# Fitting a helical minibinder to holo-[acyl-carrier-protein] synthase

This site asks a binder to cover greasy and charged surface at once. On the target, holo-[acyl-carrier-protein] synthase from Ramlibacter, aromatic and aliphatic side chains lie among arginines and glutamates, next to a loop bearing aspartates. The difficulty is to bury hydrocarbon without taking water away from polar groups that then find no partner. Every structure and binding outcome described here comes from computation rather than experiment.

Target sequence: MWATLPAVVGLGIDLVHIPRIEESLRAFGDAFATRLFTEREQADARAVPGREAEGFALRFAVKEATIKALSLSDDGVNWREMEVVAGTGGACRLVLHGVARDKARELGVARALVCWSHEGAYAMATVAAVSDTVGSGR

Starting 69-residue minibinder: GETVKELLKRARKAEGEEKIRLVEEIFRLIKEDPEVIKELTKKEANIILNYAIRMGDDKVFGAFLKIMN

Structure prediction before any mutation:
Amino acid sequence: MWATLPAVVGLGIDLVHIPRIEESLRAFGDAFATRLFTEREQADARAVPGREAEGFALRFAVKEATIKALSLSDDGVNWREMEVVAGTGGACRLVLHGVARDKARELGVARALVCWSHEGAYAMATVAAVSDTVGSGR
Amino acid sequence: GETVKELLKRARKAEGEEKIRLVEEIFRLIKEDPEVIKELTKKEANIILNYAIRMGDDKVFGAFLKIMN
């Protein structure tokens, strides 16, 4: 039995124009927020008054990057199943539920690594789907 | 057989420019007659809704919100 190293089996990046998210929130209000984000995500995105659109855009970017990393474009995934959880020091982590979790397990994904940032009018996120072993679950 | 359903089957198998063209045609049909959303299975509706979210088509997104409520 050979020792194996973790491998990136999926990778996604997304760049979100924050005003686009602000417009969706203005046009659809709670219907947009509730359709795409869990109650925890909504609370976290609204935690800094005056920066709500930025908070939602960052989470939107993570979900988009997740779709790319896990090849979920055609699976009808519920966006609330790709839940972004605020961590320490401005970090975040991704918790997968339902169909998204099942797809990750099918692909042999042991964990998802997330990095996010914003600058000016843009939010960006990357998601790396990492296995426990090279070539597992594919 | 639903025209939207047939386009969706093709769109799910397509890539690149052809996929975009098929998805845009689906959006056009929904904008013309939002009631076709009622003929979709839950999975089919979620796939098309996700296309609308990702492509930023607010009119299609709004149609799904109205019909699925």
């Amino acid at each position: 039995m050979w020792a194996t190293l973790p491998a990136v089996v999926g990778l996604g990046i997304d760049l979100v124009h924050i005003p686009r998210i602000e417009e969706s929130l203005r046009a659809f209000g709670d219907a947009f927020a509730t359709r795409l984000f869990t109650e925890r995500e909504q609370a976290d995105a609204r935690a800094v008054p005056g920066r709500e659109a930025e908070g939602f855009a960052l989470r939107f970017a993570v979900k988009e990057a997740t779709i790319k990393a896990l090849s979920l474009s055609d699976d009808g995934v519920n966006w609330r199943e790709m839940e972004v959880v605020a961590g320490t020091g401005g970090a975040c982590r991704l918790v997968l539920h339902g169909v998204a979790r099942d797809k990750a397990r099918e692909l042999g994904v042991a964990r998802a690594l997330v990095c996010w940032s914003h600058e000016g009018a843009y939010a960006m996120a990357t998601v790396a789907a990492v296995s426990d072993t090279v070539g597992s679950g594919r | 057989g639903e025209t939207v359903k047939e386009l969706l089957k093709r769109a799910r198998k397509a890539e690149g420019e052809e996929k975009i063209r098929l998805v845009e045609e689906i959006f056009r049909l929904i904008k013309e007659d939002p009631e076709v959303i009622k003929e979709l299975t839950k999975k089919e509706a979620n796939i098309i809704l996700n296309y609308a979210i990702r492509m930023g088509d607010d009119k299609v997104f709004g149609a799904f919100l109205k019909i699925m409520n």

In the starting model, binder helix 4 runs through the site. Its Ile53 lies against the target's Leu36, Phe60 and Trp79, its Asn50 hydrogen-bonds to the target's Trp79 and Val77 backbone, and its Arg54 pairs with the target's Glu64. Binder helix 5 covers the target's Phe28, while binder Arg12, Lys19 and Tyr51 converge on the target's Asp74. Each variant is made from the best design so far and compared with it, and all replacements are in the binder.

## 1. N46Q+L49Q+R54H+F61W

What N46Q+L49Q+R54H+F61W does, basically, is reduce predicted binding. Binder Arg54 lies along the target's Glu64, Ile67 and Trp79, with a salt bridge to Glu64 and a hydrogen bond to Ser73. The shorter, mostly neutral histidine only grazes the target's Glu64 and Lys68. Binder Gln49 largely loses leucine's contact with the target's Arg35, and Gln46 trades a hydrogen bond to that arginine for more contact with the loop. Binder Trp61 keeps the phenylalanine's partners. Losing the arginine is a plausible cause, though it is not tested alone. The starting design stays.

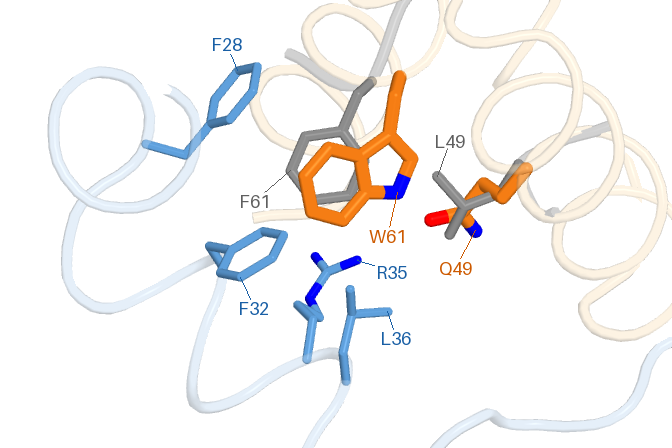
Binder replacements F61W and L49Q beside the target's Phe28, Phe32, Arg35 and Leu36, with old side chains gray, new ones orange and target residues blue. In every panel, a dashed line is a polar contact in that particular model; the discussion ignores those that don't recur across predictions.

## 2. K19Y+N46Q+I53M+D58V

With K19Y+N46Q+I53M+D58V, the modelled complex seems far more loosely bound. Binder Lys19 forms a salt bridge with the target's Asp74, whereas the uncharged tyrosine finds no lasting partner. Binder Met53 and Val58 keep their predecessors' contacts, and Gln46 exchanges the target's Arg35 for the Val77 backbone. The binder's unchanged Arg54 also slips off the target's Ile67 and Trp79. The missing charge pair and looser packing may both contribute, and nothing is carried forward.

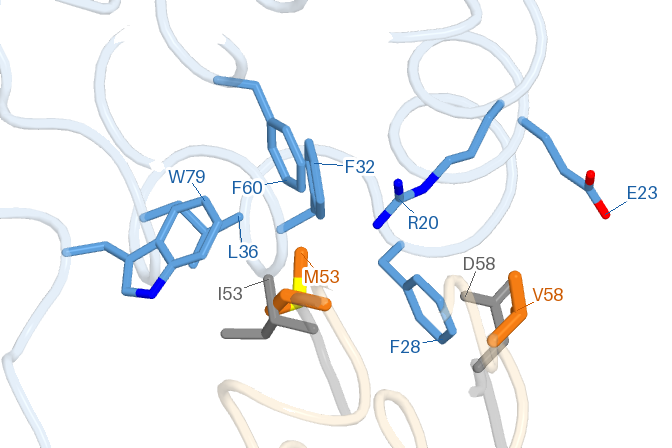
I53M and D58V with the target's Arg20, Phe28, Leu36, Phe60 and Trp79.

## 3. G62L

The G62L replacement compromises predicted affinity for the target. In binder helix 5, Gly62 only brushes the target's Phe28, and leucine makes real contact with the ring. That looks favorable, so the contacts do not explain the result. Crowding is one possibility, and the glycine stays.

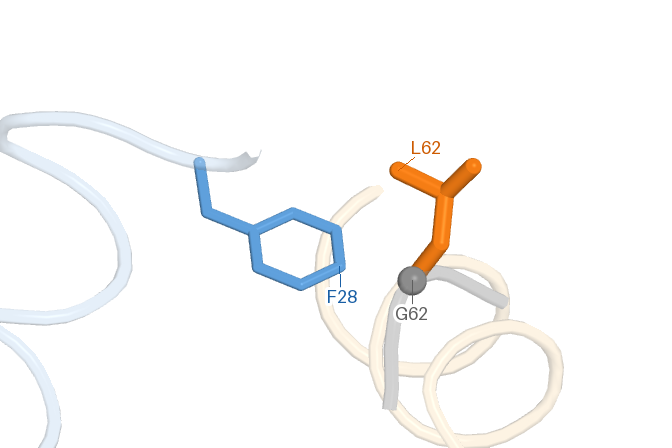
G62L next to the target's Phe28.

## 4. R12K+I53F+R54N+L65Y

What R12K+I53F+R54N+L65Y does is sharply reduce computed binding. Binder Asn54 makes just a backbone hydrogen bond with the target's Glu64, without arginine's salt bridge or packing. In binder helix 1, Lys12 preserves the charge but loses the hydrogen bond to the target's Asp74 backbone. Binder Phe53 holds the existing contacts, Tyr65 adds the target's Ala31, and Asp58 leaves the target's Phe28 to pair with Arg20. These gains apparently cannot offset what goes with the arginines, and the variant is dropped.

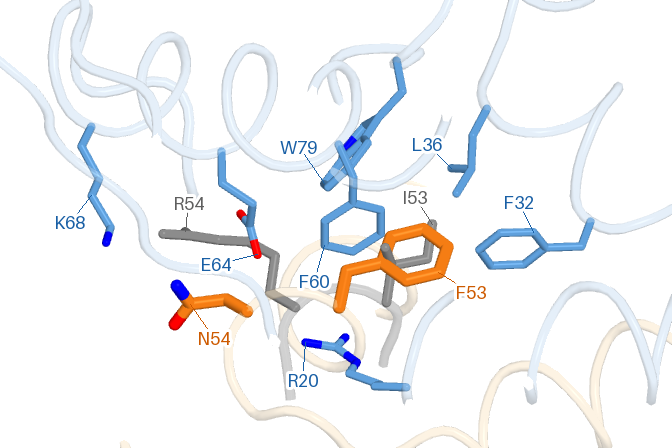
I53F and R54N with the target's Leu36, Phe60, Glu64 and Trp79.

## 5. N46Q

With N46Q alone, the predicted complex seems more tightly bound. In helix 4, binder Asn46 hydrogen-bonds to the target's Arg35 and rests on Gly76. Glutamine gives up that bond but lies across both Gly76 and Val77, so its extra methylene probably lets it fit the loop better. The same replacement appears in variants 1 and 2, where its companions presumably mask the benefit. This becomes the best design so far.

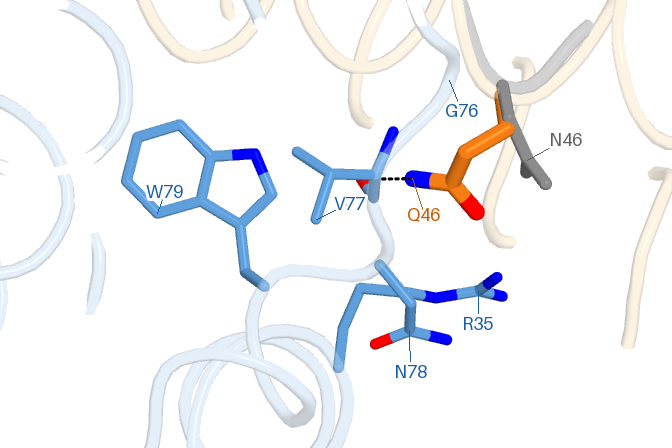
N46Q with the target's Arg35, Gly76, Val77, Asn78 and Trp79.

## 6. A14T

The A14T replacement leaves predicted affinity about where it was. Position 14 sits in a binder loop, and neither residue makes lasting contact with the target. The binder's Glu15 comes near the like-charged target Asp74, at no evident cost. Alanine is retained.

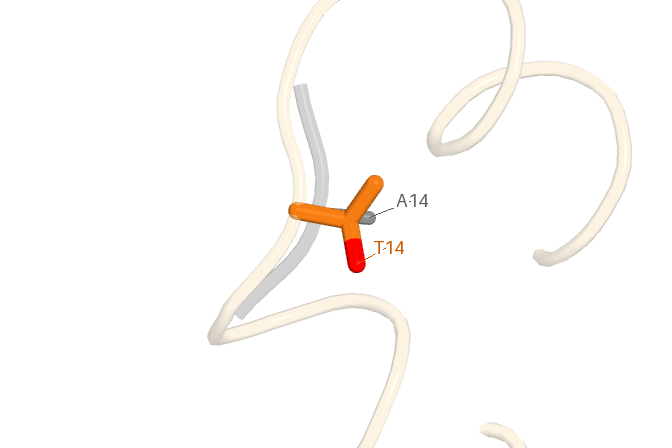
A14T, with no target residue close enough to draw.

## 7. I67V

What I67V does, basically, is leave computed binding as it was. The binder's Ile67, in helix 5, has no steady contact with the target, and neither does valine. Removing a methyl group here seems immaterial to the interface, and isoleucine stays.

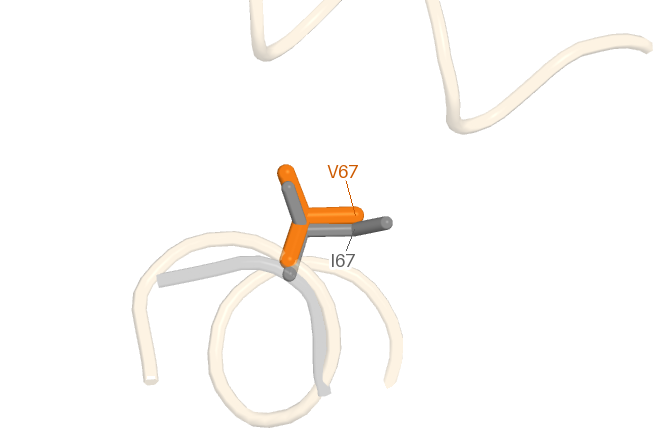
I67V in the binder, with no target residue within drawing range.

## 8. I47L+I53L+F61Y+L65F

With I47L+I53L+F61Y+L65F, the modelled complex seems more loosely bound. Binder Phe61 nestles among the target's Phe28, Phe32, Arg35 and Leu36. Tyrosine keeps only Phe28 of these and hydrogen-bonds to the target's Ser24, perhaps drawn there by its hydroxyl. Binder Leu53 preserves its contacts, while Leu47 adds the target's Gly76 and Phe65 adds Phe32. Meanwhile binder Arg54 loses the target's Ser73 and Trp79, and Arg12 no longer rests against Asp74. Individually conservative replacements can together unsettle an interface, and none is kept.

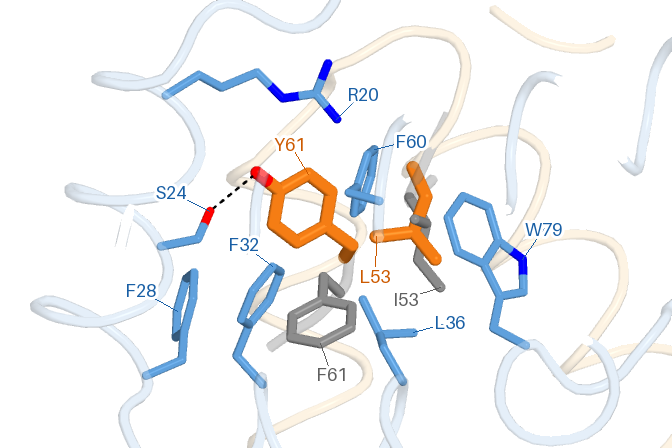
I53L and F61Y with the target's Ser24, Phe28, Phe32, Leu36, Phe60 and Trp79.

## 9. F61D

The F61D replacement compromises predicted affinity. Aspartate gains a salt bridge with the target's Arg35 but abandons the ring's packing against Phe28, Phe32 and Leu36. Binder Arg54 also loses its hydrogen bond to the target's Ser73. The likely lesson is that a charge pair cannot pay for uncovering this hydrophobic patch, so Phe61 stays.

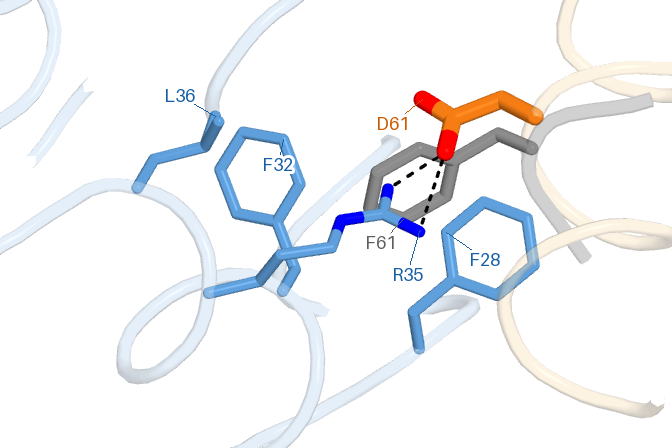
F61D among the target's Phe28, Phe32, Arg35 and Leu36.

## 10. R12P+K19I+Y51M+I53V

What R12P+K19I+Y51M+I53V does is greatly reduce predicted binding. The binder can no longer be placed reliably, so there are no new contacts to read. Binder Arg12, Lys19 and Tyr51 all make polar bonds to the target's Asp74, and none of the new side chains can do that job. Proline may also disturb helix 1, and valine offers less bulk at position 53. Any of these could matter, and the variant is set aside.

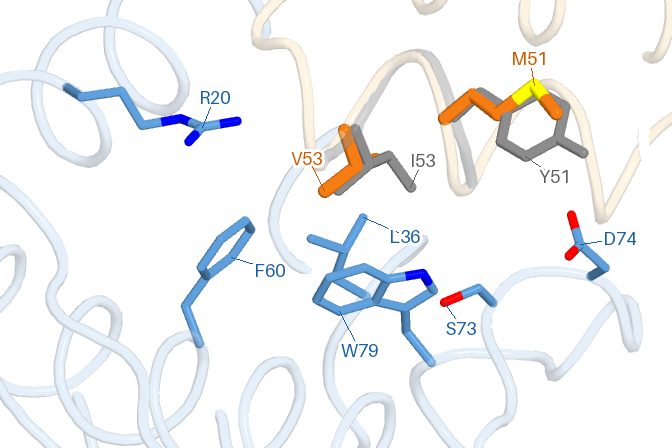
I53V and Y51M laid onto the earlier design's pose, with the target's Leu36, Phe60, Asp74 and Trp79.

## 11. Q46M

With Q46M, the computed complex seems more loosely bound. Binder Gln46 covers the target's Gly76 and Val77, while methionine meets only Gly76. The side chains are similar in length, so reach alone seems insufficient, and an amide may better suit the loop's polar backbone. Glutamine remains.

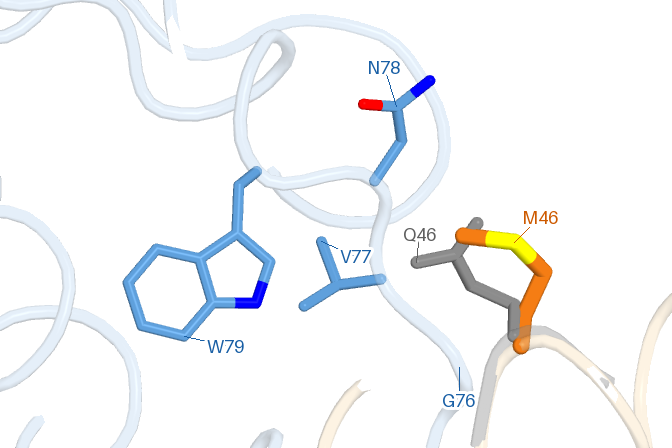
Q46M beside the target's Gly76, Val77, Asn78 and Trp79.

## 12. K19L+L49A+F64Y+N69S

The K19L+L49A+F64Y+N69S combination severely compromises predicted affinity. No trustworthy arrangement of the complex emerges. Leucine cannot reproduce binder Lys19's salt bridge with the target's Asp74, and alanine removes most of the side chain that binder Leu49 lays against the target's Arg35. Binder Phe64 and Asn69 have little or no target contact beforehand, making the first two replacements the likelier culprits. None is carried forward.

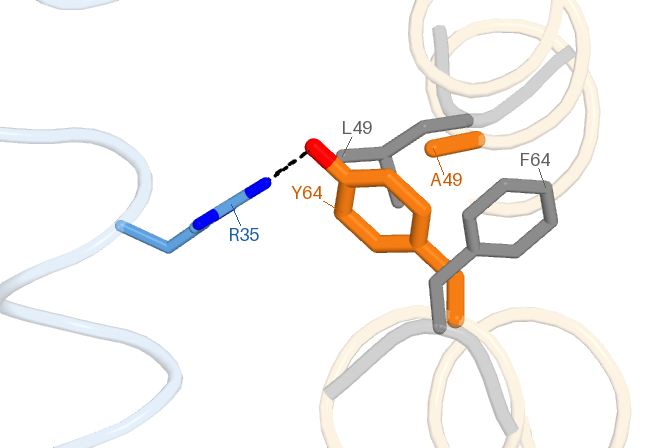
F64Y and L49A with the target's Arg35.

## 13. Q46N+R54T+F61I+L65M

What Q46N+R54T+F61I+L65M does is cut modelled binding steeply. Binder Thr54 hardly reaches the target's Glu64, and Ile61 only skims the target's Arg20 and Phe28. Binder Met65 picks up the target's Phe32 but leaves Phe28, as does the unchanged Asp58. Binder Asn46 recovers its hydrogen bond to the target's Arg35 while losing Val77. Several parts of the interface thin out together, probably compounding the damage, and the variant is dropped.

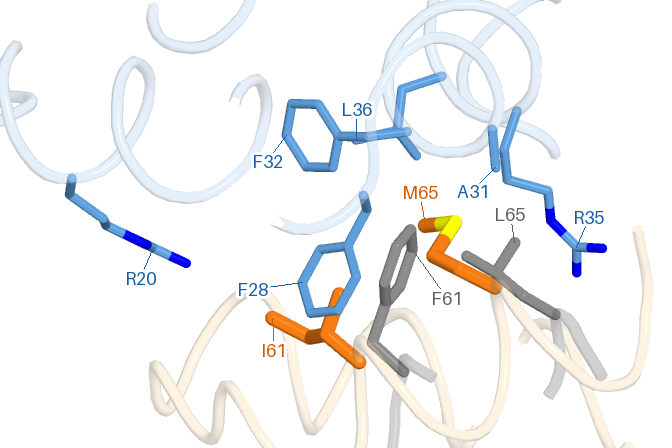
L65M and F61I with the target's Arg20, Phe28, Ala31, Phe32 and Arg35.

## 14. I47Q+N50Y+I53Y+R54Y

With I47Q+N50Y+I53Y+R54Y, the predicted complex seems far more loosely bound. Its geometry is too uncertain to interpret. The replacements rewrite the binding face of helix 4, removing the asparagine that bonds to the target's Val77 and Trp79 and the arginine that pairs with Glu64. Three bulky tyrosines may simply not fit there. The best design so far is unchanged.

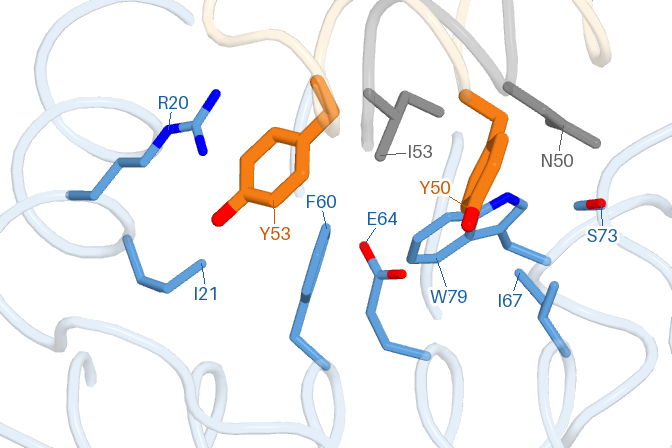
I53Y and N50Y with the target's Arg20, Phe60, Glu64, Ser73 and Trp79.

## 15. V23A+D58Q+K59E+M68Q

The V23A+D58Q+K59E+M68Q combination boosts predicted affinity for the target. In helix 5, binder Gln58 keeps aspartate's contact with the target's Phe28 and adds a hydrogen bond to Ser24. Binder Gln68 hydrogen-bonds to the target's Arg35, which methionine only grazes. Binder positions 23 and 59 have no steady target contact before or after. Neutral amides bonding at the rim of the hydrophobic patch are an attractive explanation, although no replacement is isolated. All four pass into the new best design so far.

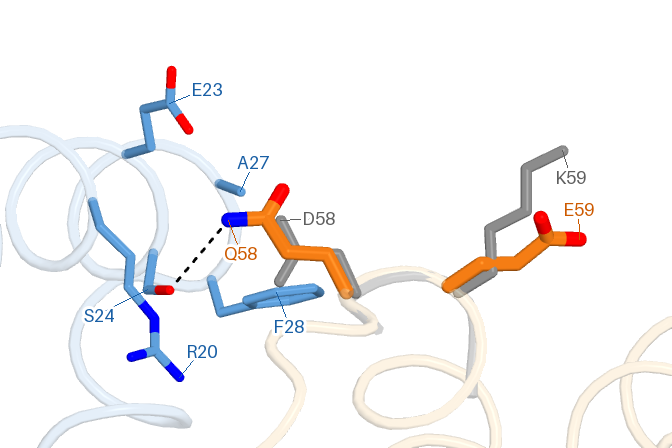
D58Q and K59E with the target's Arg20, Glu23, Ser24, Ala27 and Phe28.

## 16. K43N+I47N+Q58I+F61Q

What K43N+I47N+Q58I+F61Q does is greatly reduce computed binding. The binder shifts on the target. Its Gln61 bonds to the target's Ser24 and keeps Phe28, but loses Phe32, Arg35 and Leu36. Binder Ile58 gives up the Ser24 bond and lies against the target's Glu23, Ala27 and Phe28. At the loop, binder Asn43 remains marginal, Asn47 loses the target's Asp74, and the salt bridge to that aspartate passes from binder Lys19 to Arg12. Poorer hydrophobic coverage and the shift plausibly share the blame, and the variant is not kept.

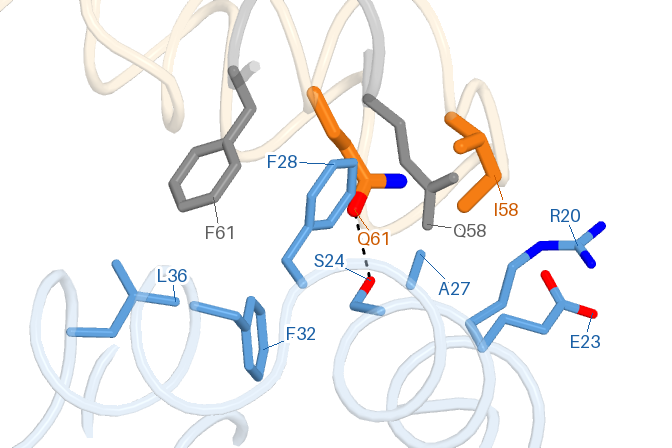
Q58I and F61Q with the target's Glu23, Ser24, Ala27, Phe28, Phe32 and Leu36.

## The final design and what the target wants

The best design overall is variant 15, which carries V23A+N46Q+D58Q+K59E+M68Q relative to the start. It is predicted to bind far better than the starting design, and its interface is modelled with confidence.

Final sequence: GETVKELLKRARKAEGEEKIRLAEEIFRLIKEDPEVIKELTKKEAQIILNYAIRMGDQEVFGAFLKIQN

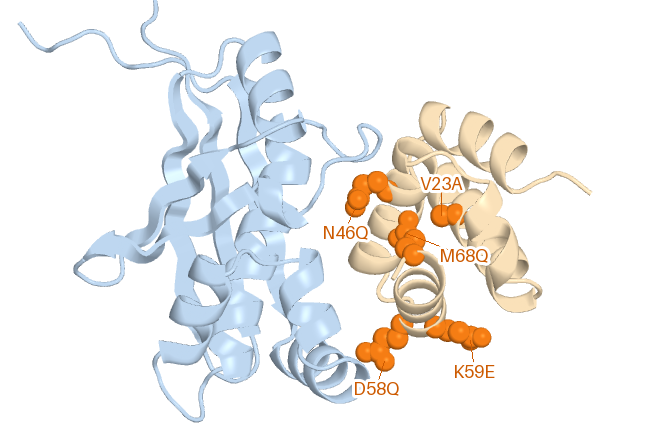
The final complex, with the target pale blue, the binder pale orange and side chains that differ from the start as orange spheres.

The predictions favor a hydrophobic center. Binder Phe61 covers the target's Phe28, Phe32 and Leu36, supported by Leu49 and Leu65, while Ile53 sits against the target's Leu36, Phe60 and Trp79. Other large hydrophobic residues can hold the contacts at position 53, but none appears in an improved variant.

Around that center, they favor well-matched polar groups: binder Arg54 for the target's Glu64 and Ser73, Asn50 for Val77 and Trp79, and Arg12, Lys19 and Tyr51 for Asp74, with Ile47 alongside. Every variant replacing Arg54 or Lys19 fares worse, though always with other replacements present. Glutamine suits the edges, most clearly at binder position 46 on the target's Gly76 and Val77, and probably at 58 and 68 beside the target's Ser24 and Arg35.

The predictions discourage a polar or charged residue at binder position 61, leucine's bulk at 62, crowding helix 4 with tyrosines, and removing the positive charges that face the target's carboxylates.